Researcher: The target is a PaaI family thioesterase from Acanthopleuribacteraceae, possibly one domain of it, and the binder is an 82-residue minibinder. What is the site like?

Target: MTSPAPAVTLANLETLIAREPFMQGYDLKVLELVRGGATIEIPYNPRFDRPGGVVSGPVLMTAADAAFWFAVMSEIGMETMAVTSELNNAFLRPAVREPVICKAQILKSGKKLIYGTAECMSTSGRLFSHHTVTYACMDKV

Starting binder: MSRRLRLSRRYVFERGDTRVEIEVYDDPDGDDDDRIYKILVTHGGLTMRYTMDSGSFPPEDASEADIRELADFFYAMAERRR

Here is the predicted structure of the unmutated complex.
Amino acid sequence: MTSPAPAVTLANLETLIAREPFMQGYDLKVLELVRGGATIEIPYNPRFDRPGGVVSGPVLMTAADAAFWFAVMSEIGMETMAVTSELNNAFLRPAVREPVICKAQILKSGKKLIYGTAECMSTSGRLFSHHTVTYACMDKV
Amino acid sequence: MSRRLRLSRRYVFERGDTRVEIEVYDDPDGDDDDRIYKILVTHGGLTMRYTMDSGSFPPEDASEADIRELADFFYAMAERRR
């Protein structure tokens, strides 16, 4: 079954990543964009480490929130303001001196609330963390 | 043996119109493997809720330095634009 095209392009997201201050320290790459879903990579950087080379939880939370934001924009475009209302983070396995792949998908898209999940994993598919995300849609200021 | 996580520490940080509350729940019997953080961020009238459910990683410790780093992270998340 063929899904509709995303409401934004990879180029739109790459431009956004280049200018948004909170994402610039992560060298974030968009690997895949489909309607209602996005996959990103945060390459490894030693600045992310806790002692022992374990990538810190905030890096995984940023990946989850960013990937889900792109999934939301793939459905509603970039004109509607949507903000994180809730982000729940379960840390299951450590990421040790390795990049983080995060795959997000929308499970329910309402007019005001959008709910879904994100999973952070190694390049080989080993699951680091699982996240549930709720965004609240707001009018543009 | 059943465990109950209890509120052990609470921190409140404020900067401008952003408020970050971090609550740490852990095992009162001294086994720190199980820990839950509940975070409430208020920014410009908006409320955002975060939870972090971790055992021994990450975060592995809830030192004051770790808590301050988390507060700084949540400030940055609250100030992002969409």
């Amino acid at each position: 079954m063929t899904s509709p095209a995303p409401a934004v392009t990879l180029a739109n997201l790459e431009t956004l990543i280049a200018r948004e201050p909170f994402m610039q320290g992560y060298d974030l790459k968009v690997l895949e964009l489909v309607r209602g879903g996005a996959t990103i990579e945060i390459p490894y950087n030693p600045r992310f480490d806790r002692p022992g080379g374990v990538v810190s939880g905030p890096v995984l939370m940023t990946a989850a929130d960013a990937a889900f934001w792109f999934a939301v924009m793939s459905e509603i475009g970039m004109e509607t303001m949507a903000v994180t209302s809730e982000l729940n983070n379960a840390f299951l396995r450590p990421a040790v001196r390795e990049p983080v792949i995060c795959k997000a998908q929308i499970l329910k898209s309402g007019k005001k609330l959008i709910y879904g999940t994100a999973e952070c994993m190694s390049t080989s598919g080993r699951l680091f963390s699982h996240h549930t995300v709720t965004y609240a849609c707001m009018d543009k200021v | 043996m059943s465990r109950r996580l209890r509120l052990s520490r609470r921190y409140v940080f404020e900067r401008g119109d952003t408020r970050v509350e971090i609550e740490v729940y852990d095992d009162p019997d001294g086994d720190d493997d199980d820990r839950i953080y509940k975070i409430l961020v208020t920014h410009g009238g908006l409320t955002m809720r975060y939870t972090m459910d971790s055992g021994s990683f990450p975060p592995e410790d809830a030192s004051e330095a770790d808590i301050r780093e988390l507060a700084d992270f949540f400030y940055a998340m609250a100030e992002r634009r969409r």

Modeller: The binder's fourth strand pairs with the target's strand from S85 to F91, while its helix and tail lie against target P58, M61, D65 and W69. Nothing here comes from an assay: all structures and effects on binding are model predictions.

Researcher: The first mutant changes the binder's Y to Q at position 50, F to R at 57 and R to Q at 80. Is that favourable for binding?

Modeller: Strongly unfavourable, by prediction. Binder Q50 still touches target L87 and hydrogen-bonds to its backbone, but R57 keeps only P94 and loses F91. Q80 stays against target F22 without the arginine's salt bridge to D65 or hydrogen bond to T84. Those polar losses may matter, though the edits cannot be separated.

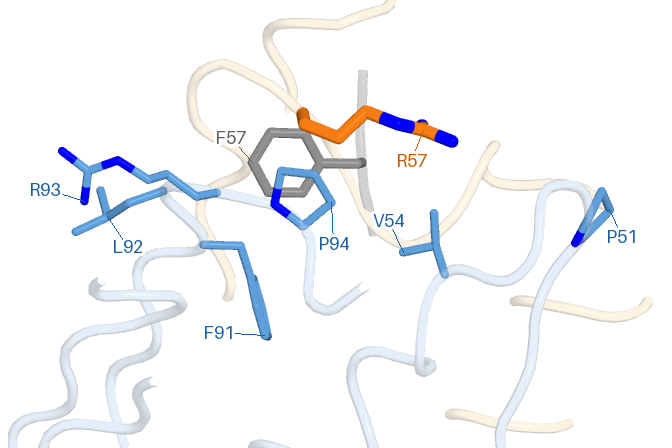
F to R at position 57 near target F91 and P94, with the old side chain gray, the new one orange and target residues blue. The close-ups each come from a single predicted structure, whose polar contacts are dashed; the text goes by what most predictions agree on, which may be fewer bonds.

Researcher: What does R to L at position 49 do to the strength of the complex?

Modeller: It weakens the modelled complex greatly. Binder R49 makes backbone hydrogen bonds with target S85 and L87, whereas L49 only grazes that strand. Leucine has the same backbone groups, so the side chain presumably influences how the strands line up.

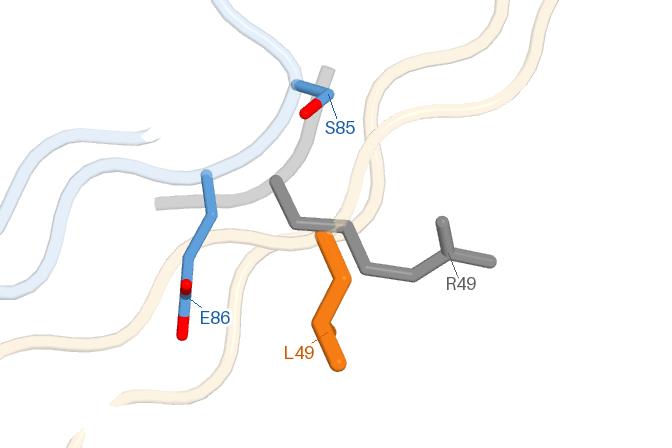
R to L at position 49, beside target S85 and E86.

Researcher: What is the impact of F to I at position 57?

Modeller: Predicted binding strength is essentially unaffected. The binder's phenylalanine rests on target F91 and P94, and isoleucine merely brushes F91, so that aromatic packing seems dispensable. The starting design remains the running best.

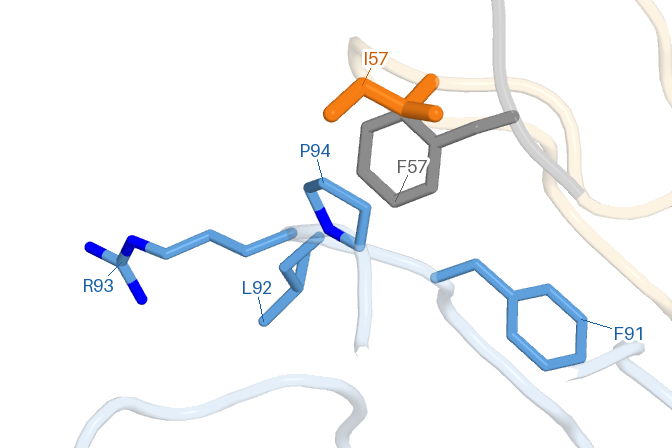
F to I at position 57, with target F91 and P94.

Researcher: Is E to G at position 60 an improvement or a regression?

Modeller: A predicted regression. Binder E60 hardly reaches target R50, and glycine makes no lasting contact. So small a change in contacts explains little; glycine may loosen the loop, or remove some distant charge attraction.

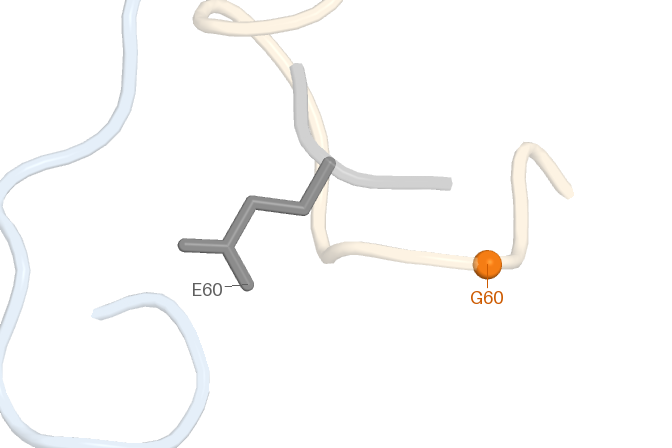
E to G at position 60, with the old binder overlaid on the new pose and no target residue near enough to draw.

Researcher: Tell me what R to E at position 80 does to affinity.

Modeller: It lowers predicted affinity sharply. Binder R80 lies against target F22, pairs with D65 and hydrogen-bonds to T84. The mutant cannot be placed reliably, so its contacts are unknown, but a negative charge facing target D65 would plausibly repel.

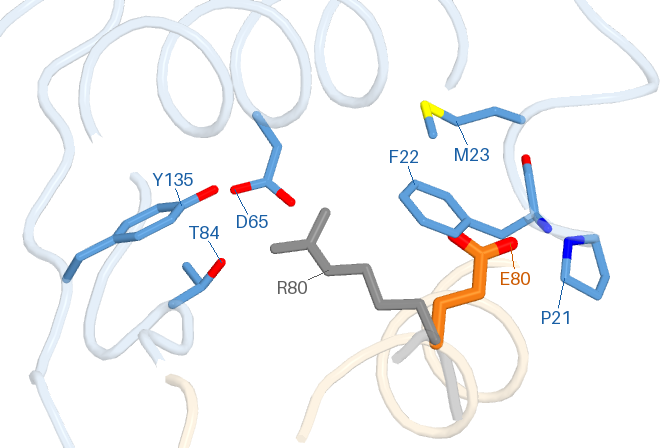
R to E at position 80, overlaid on the earlier pose near target F22, D65 and T84.

Researcher: With Y to G at position 50 and R to E at both 81 and 82, does the binder attach better?

Modeller: No, it is expected to attach less well. Binder G50 gives up most of tyrosine's contact with target L87. E81 finds target V83, but E82 loses the salt bridge to D65 and the contacts with W69 and Y135. Either the lost packing or the acidic tail could be responsible.

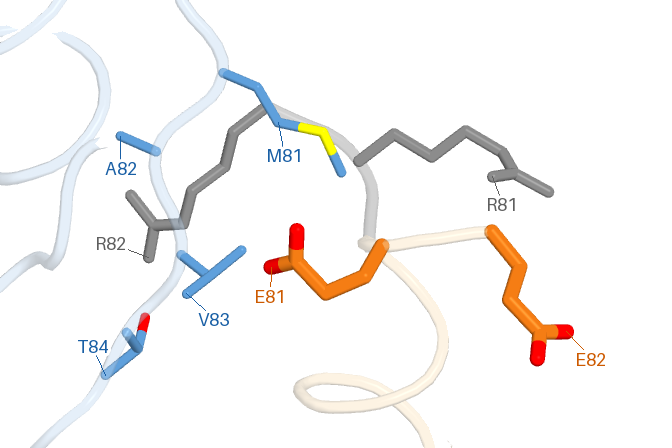
R to E at positions 81 and 82 near target M81, A82, V83 and T84, with the old binder overlaid on the new pose.

Researcher: Is M to T at position 52 favourable?

Modeller: It is predicted to be very unfavourable. Binder M52 nestles against target M61 and F91, and with threonine no trustworthy pose emerges. A short, polar side chain probably cannot fill that hydrophobic space.

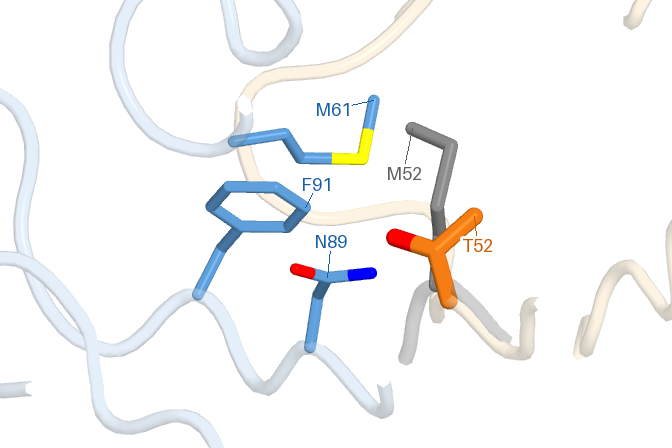
M to T at position 52, with target M61, N89 and F91.

Researcher: What do L to F at position 46, D to L at 61 and R to K at 82 do to the complex?

Modeller: Nothing notable to its computed strength, and the edits are not kept. Binder F46 touches target M138 as leucine does, and L61 loses only a faint contact with R50. K82 drops the links to target D65, W69 and Y135, which suggests they are expendable, unless another edit compensates.

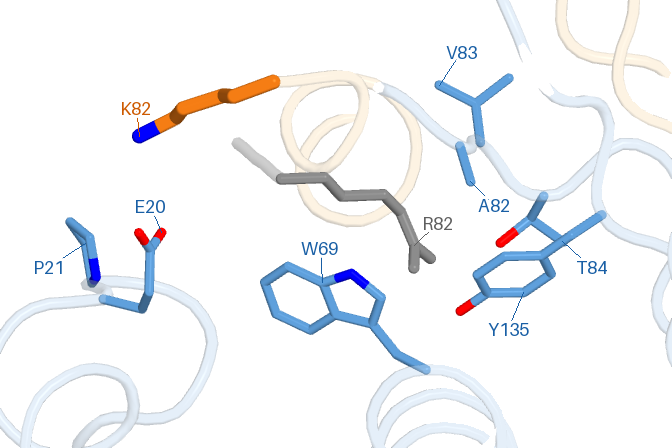
R to K at position 82, near target W69, T84 and Y135.

Researcher: What is the impact of M to R at position 52, F to E at 57 and A to V at 76?

Modeller: Predicted binding strength decreases steeply, and the pose is uncertain. Binder A76 has no regular target contact to lose, while M52 and F57 both touch target F91. Burying arginine between target M61 and F91 is a plausible cause, though this mutant does not isolate it.

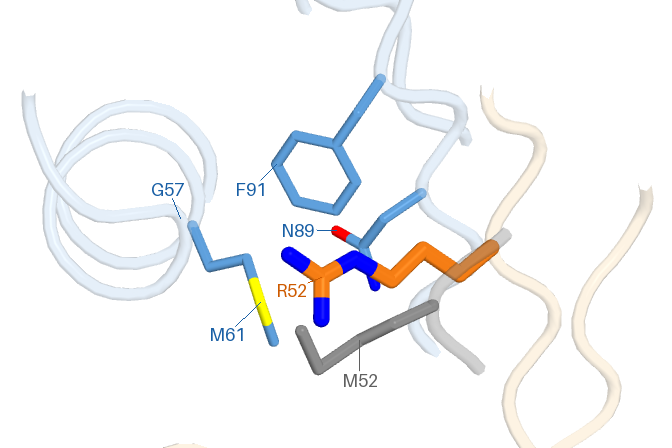
M to R at position 52, with target G57, M61 and F91.

Researcher: Is D to I at position 53 an improvement or a regression?

Modeller: A predicted improvement, and it becomes the running best. Either binder residue makes backbone hydrogen bonds with target N89 and F91. Isoleucine suits a strand much better than aspartate, so it may steady that pairing. Elsewhere, binder F57 gains contact with target V54, and binder R81 with target M81.

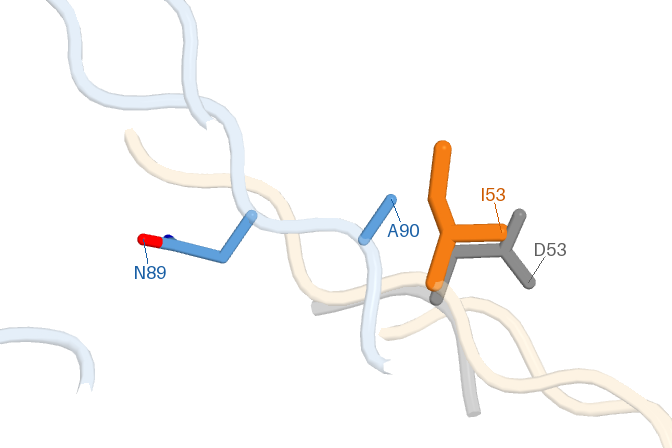
D to I at position 53, beside target N89 and A90.

Researcher: On that background, what do T to D at position 51, E to I at 69 and L to A at 70 do to affinity?

Modeller: They lower the expected affinity greatly, leaving no dependable pose. Binder T51 hydrogen-bonds with target L87, N88 and N89, while E69 and L70 only skim the target. Aspartate could upset the strand pairing, or alanine the binder's own packing; neither is tested alone.

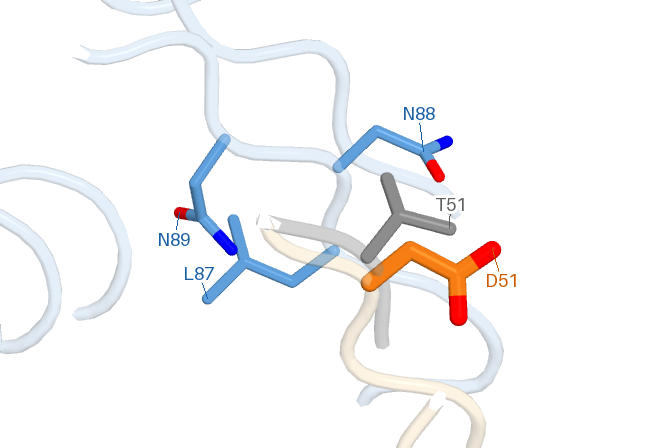
T to D at position 51, with target L87, N88 and N89.

Researcher: Does the binder attach better after D to E at position 66?

Modeller: No, about as before in the prediction, so the edit is not kept. Both acids form a salt bridge with target R50, which apparently accommodates either length. Binder F57 slips off target V54 and R93 at no evident cost.

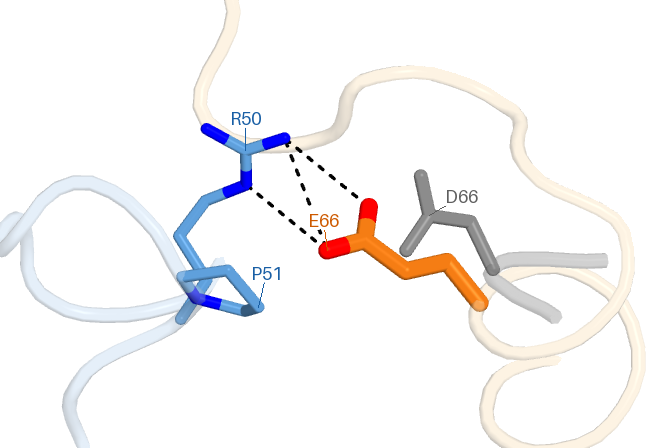
D to E at position 66, near target R50 and P51.

Researcher: Is M to A at position 52 favourable?

Modeller: Highly unfavourable, as modelled. Binder A52 loses methionine's contact with target M61 and scarcely reaches F91. New contacts elsewhere, such as binder M77 with target L87, do not make up for it. Together with the threonine result, this suggests the site needs hydrophobic reach.

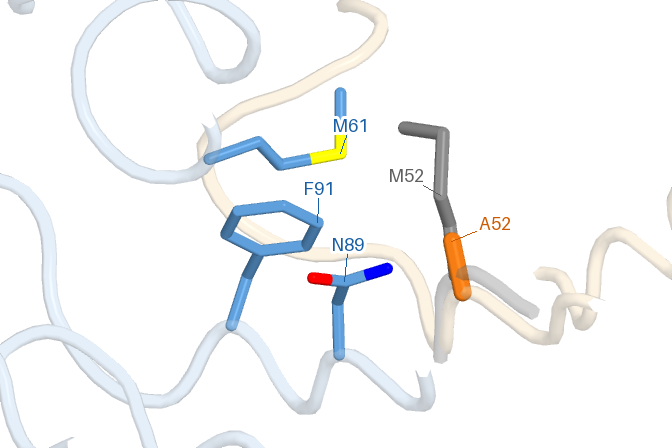
M to A at position 52, with target M61, N89 and F91.

Researcher: What do F to L at position 57, D to H at 61 and F to M at 73 do to the complex?

Modeller: They are predicted to weaken it substantially. Binder L57 trades target V54 for F91, H61 comes just within reach of R50, and M73 keeps phenylalanine's partners, P58 and M61. Farther away, binder R82 loses target D65 and W69. These contacts do not clearly account for so large a drop.

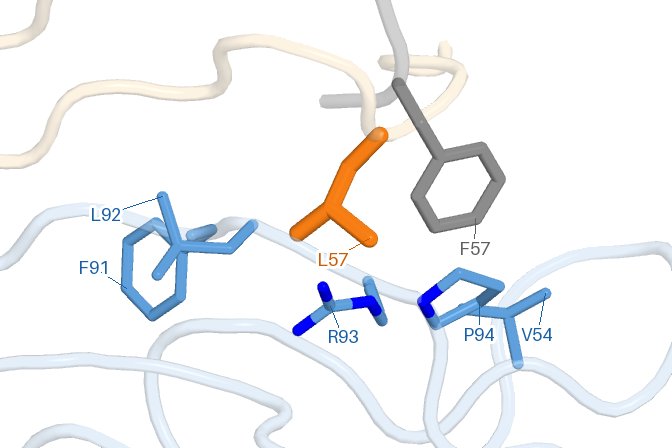
F to L at position 57, among target V54, F91, R93 and P94.

Researcher: What is the impact of Y to W at position 50, E to D at 60 and L to F at 70?

Modeller: Computed binding strength falls a long way. Binder W50 spreads from target L87 onto T84 and E86, and F70 reaches P58. However, the shorter D60 loses the salt bridge to target R50 and contacts with G57 and P58 that E60 has in the running best. Binder R49 also loses its backbone bond to target L87, so the added bulk may disturb the strand pairing.

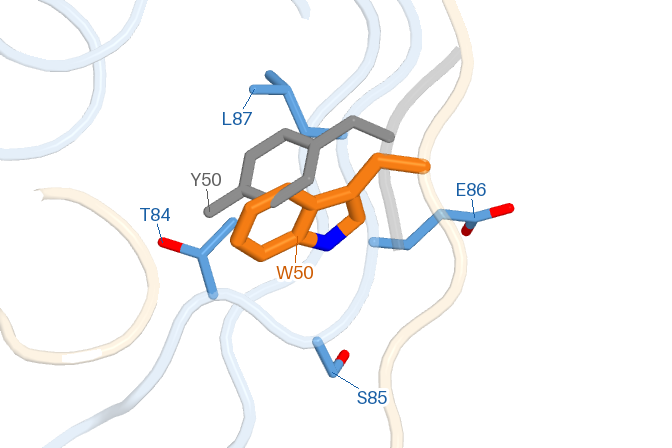
Y to W at position 50, along target T84, S85, E86 and L87.

Researcher: Are R to L at position 49, L to F at 70 and F to D at 73 an improvement or a regression?

Modeller: A large predicted regression, with no reliable placement. Binder L49 is already costly alone, and D73 puts a charge where phenylalanine covers the nonpolar P58 and M61 of the target. Position 70 has little target contact to begin with, and its share is unknown.

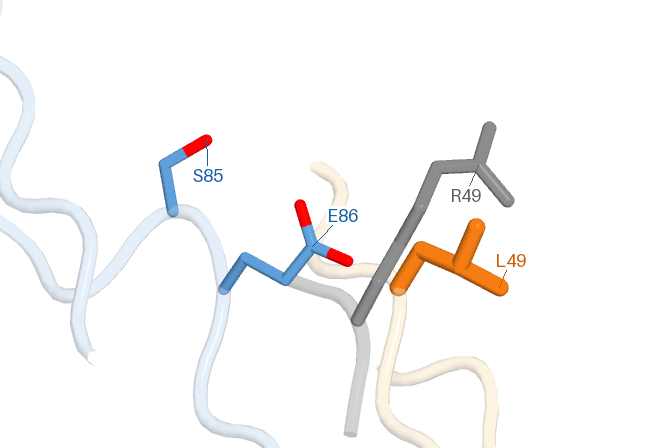
R to L at position 49, overlaid on the earlier pose beside target S85 and E86.

Researcher: Tell me what Y to W at position 50, F to L at 74 and R to K at 81 do to affinity.

Modeller: They lower predicted affinity heavily. Binder W50 still meets target L87, K81 still meets M81, and L74 loses only a marginal contact with M61. The contacts leave this unexplained. Both mutants with tryptophan at 50 fare badly, though each carries other edits.

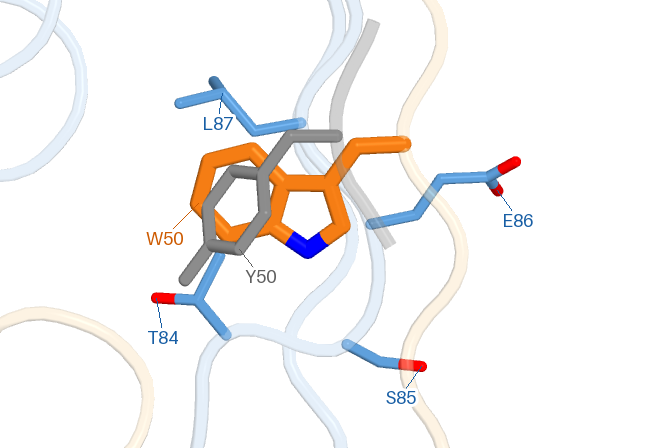
Y to W at position 50, with target T84, S85, E86 and L87.

Researcher: With T to S at position 51, F to E at 57 and D to S at 66, does the binder attach better?

Modeller: Yes, it is predicted to attach better, and all three edits enter the running best. Binder S51 preserves threonine's hydrogen bonds with target L87, N88 and N89. E57 retains only target P94, and S66 gives up the salt bridge to R50. Meanwhile binder S54 meets target F91, and binder P59 settles against target S56 and forms a backbone hydrogen bond with G57. A better-seated loop may explain the gain, but no single edit can be credited.

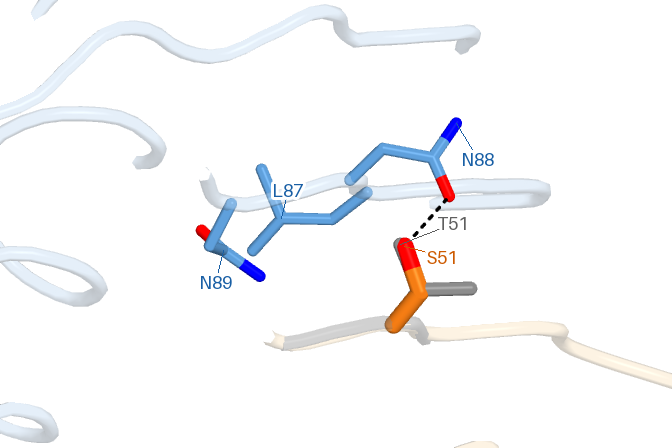
T to S at position 51, with target L87, N88 and N89.

Researcher: Which design is best overall?

Modeller: That one, with S51, I53, E57 and S66. Its predicted binding is far better than the starting design's, and its interface is modelled with confidence.

Final binder: MSRRLRLSRRYVFERGDTRVEIEVYDDPDGDDDDRIYKILVTHGGLTMRYSMISGSEPPEDASEASIRELADFFYAMAERRR

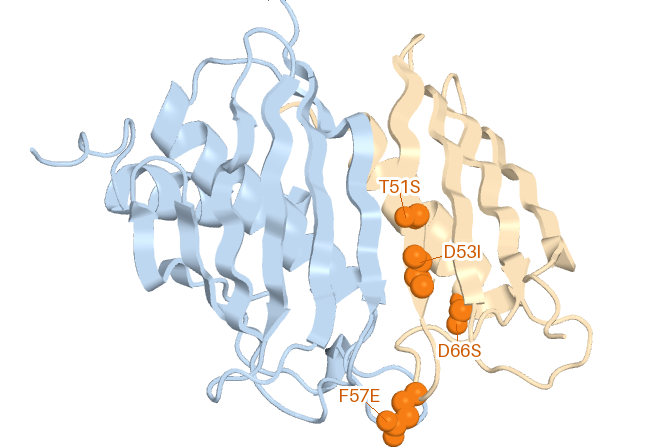
The final complex, with the target pale blue, the binder pale orange and side chains that differ from the start as orange spheres.

Researcher: What does this target want from a binder?

Modeller: The predictions favour a binder strand, positions 49 to 53, paired with target S85 to F91. They prefer arginine to leucine at 49, a small hydroxyl side chain at 51, a long hydrophobic one at 52 against target M61 and F91, and strand-friendly isoleucine at 53. Beyond the strand, they favour a positive charge at 80 facing target D65, and glutamate over glycine at 60.

Keeping binder Y50 on target L87 and F73 on target P58 and M61 looks prudent, though neither is changed alone. Binder positions 57 and 66 appear more forgiving. The clearest things to avoid are a short side chain at 52, an acid at 80 and anything that pulls the paired strands apart.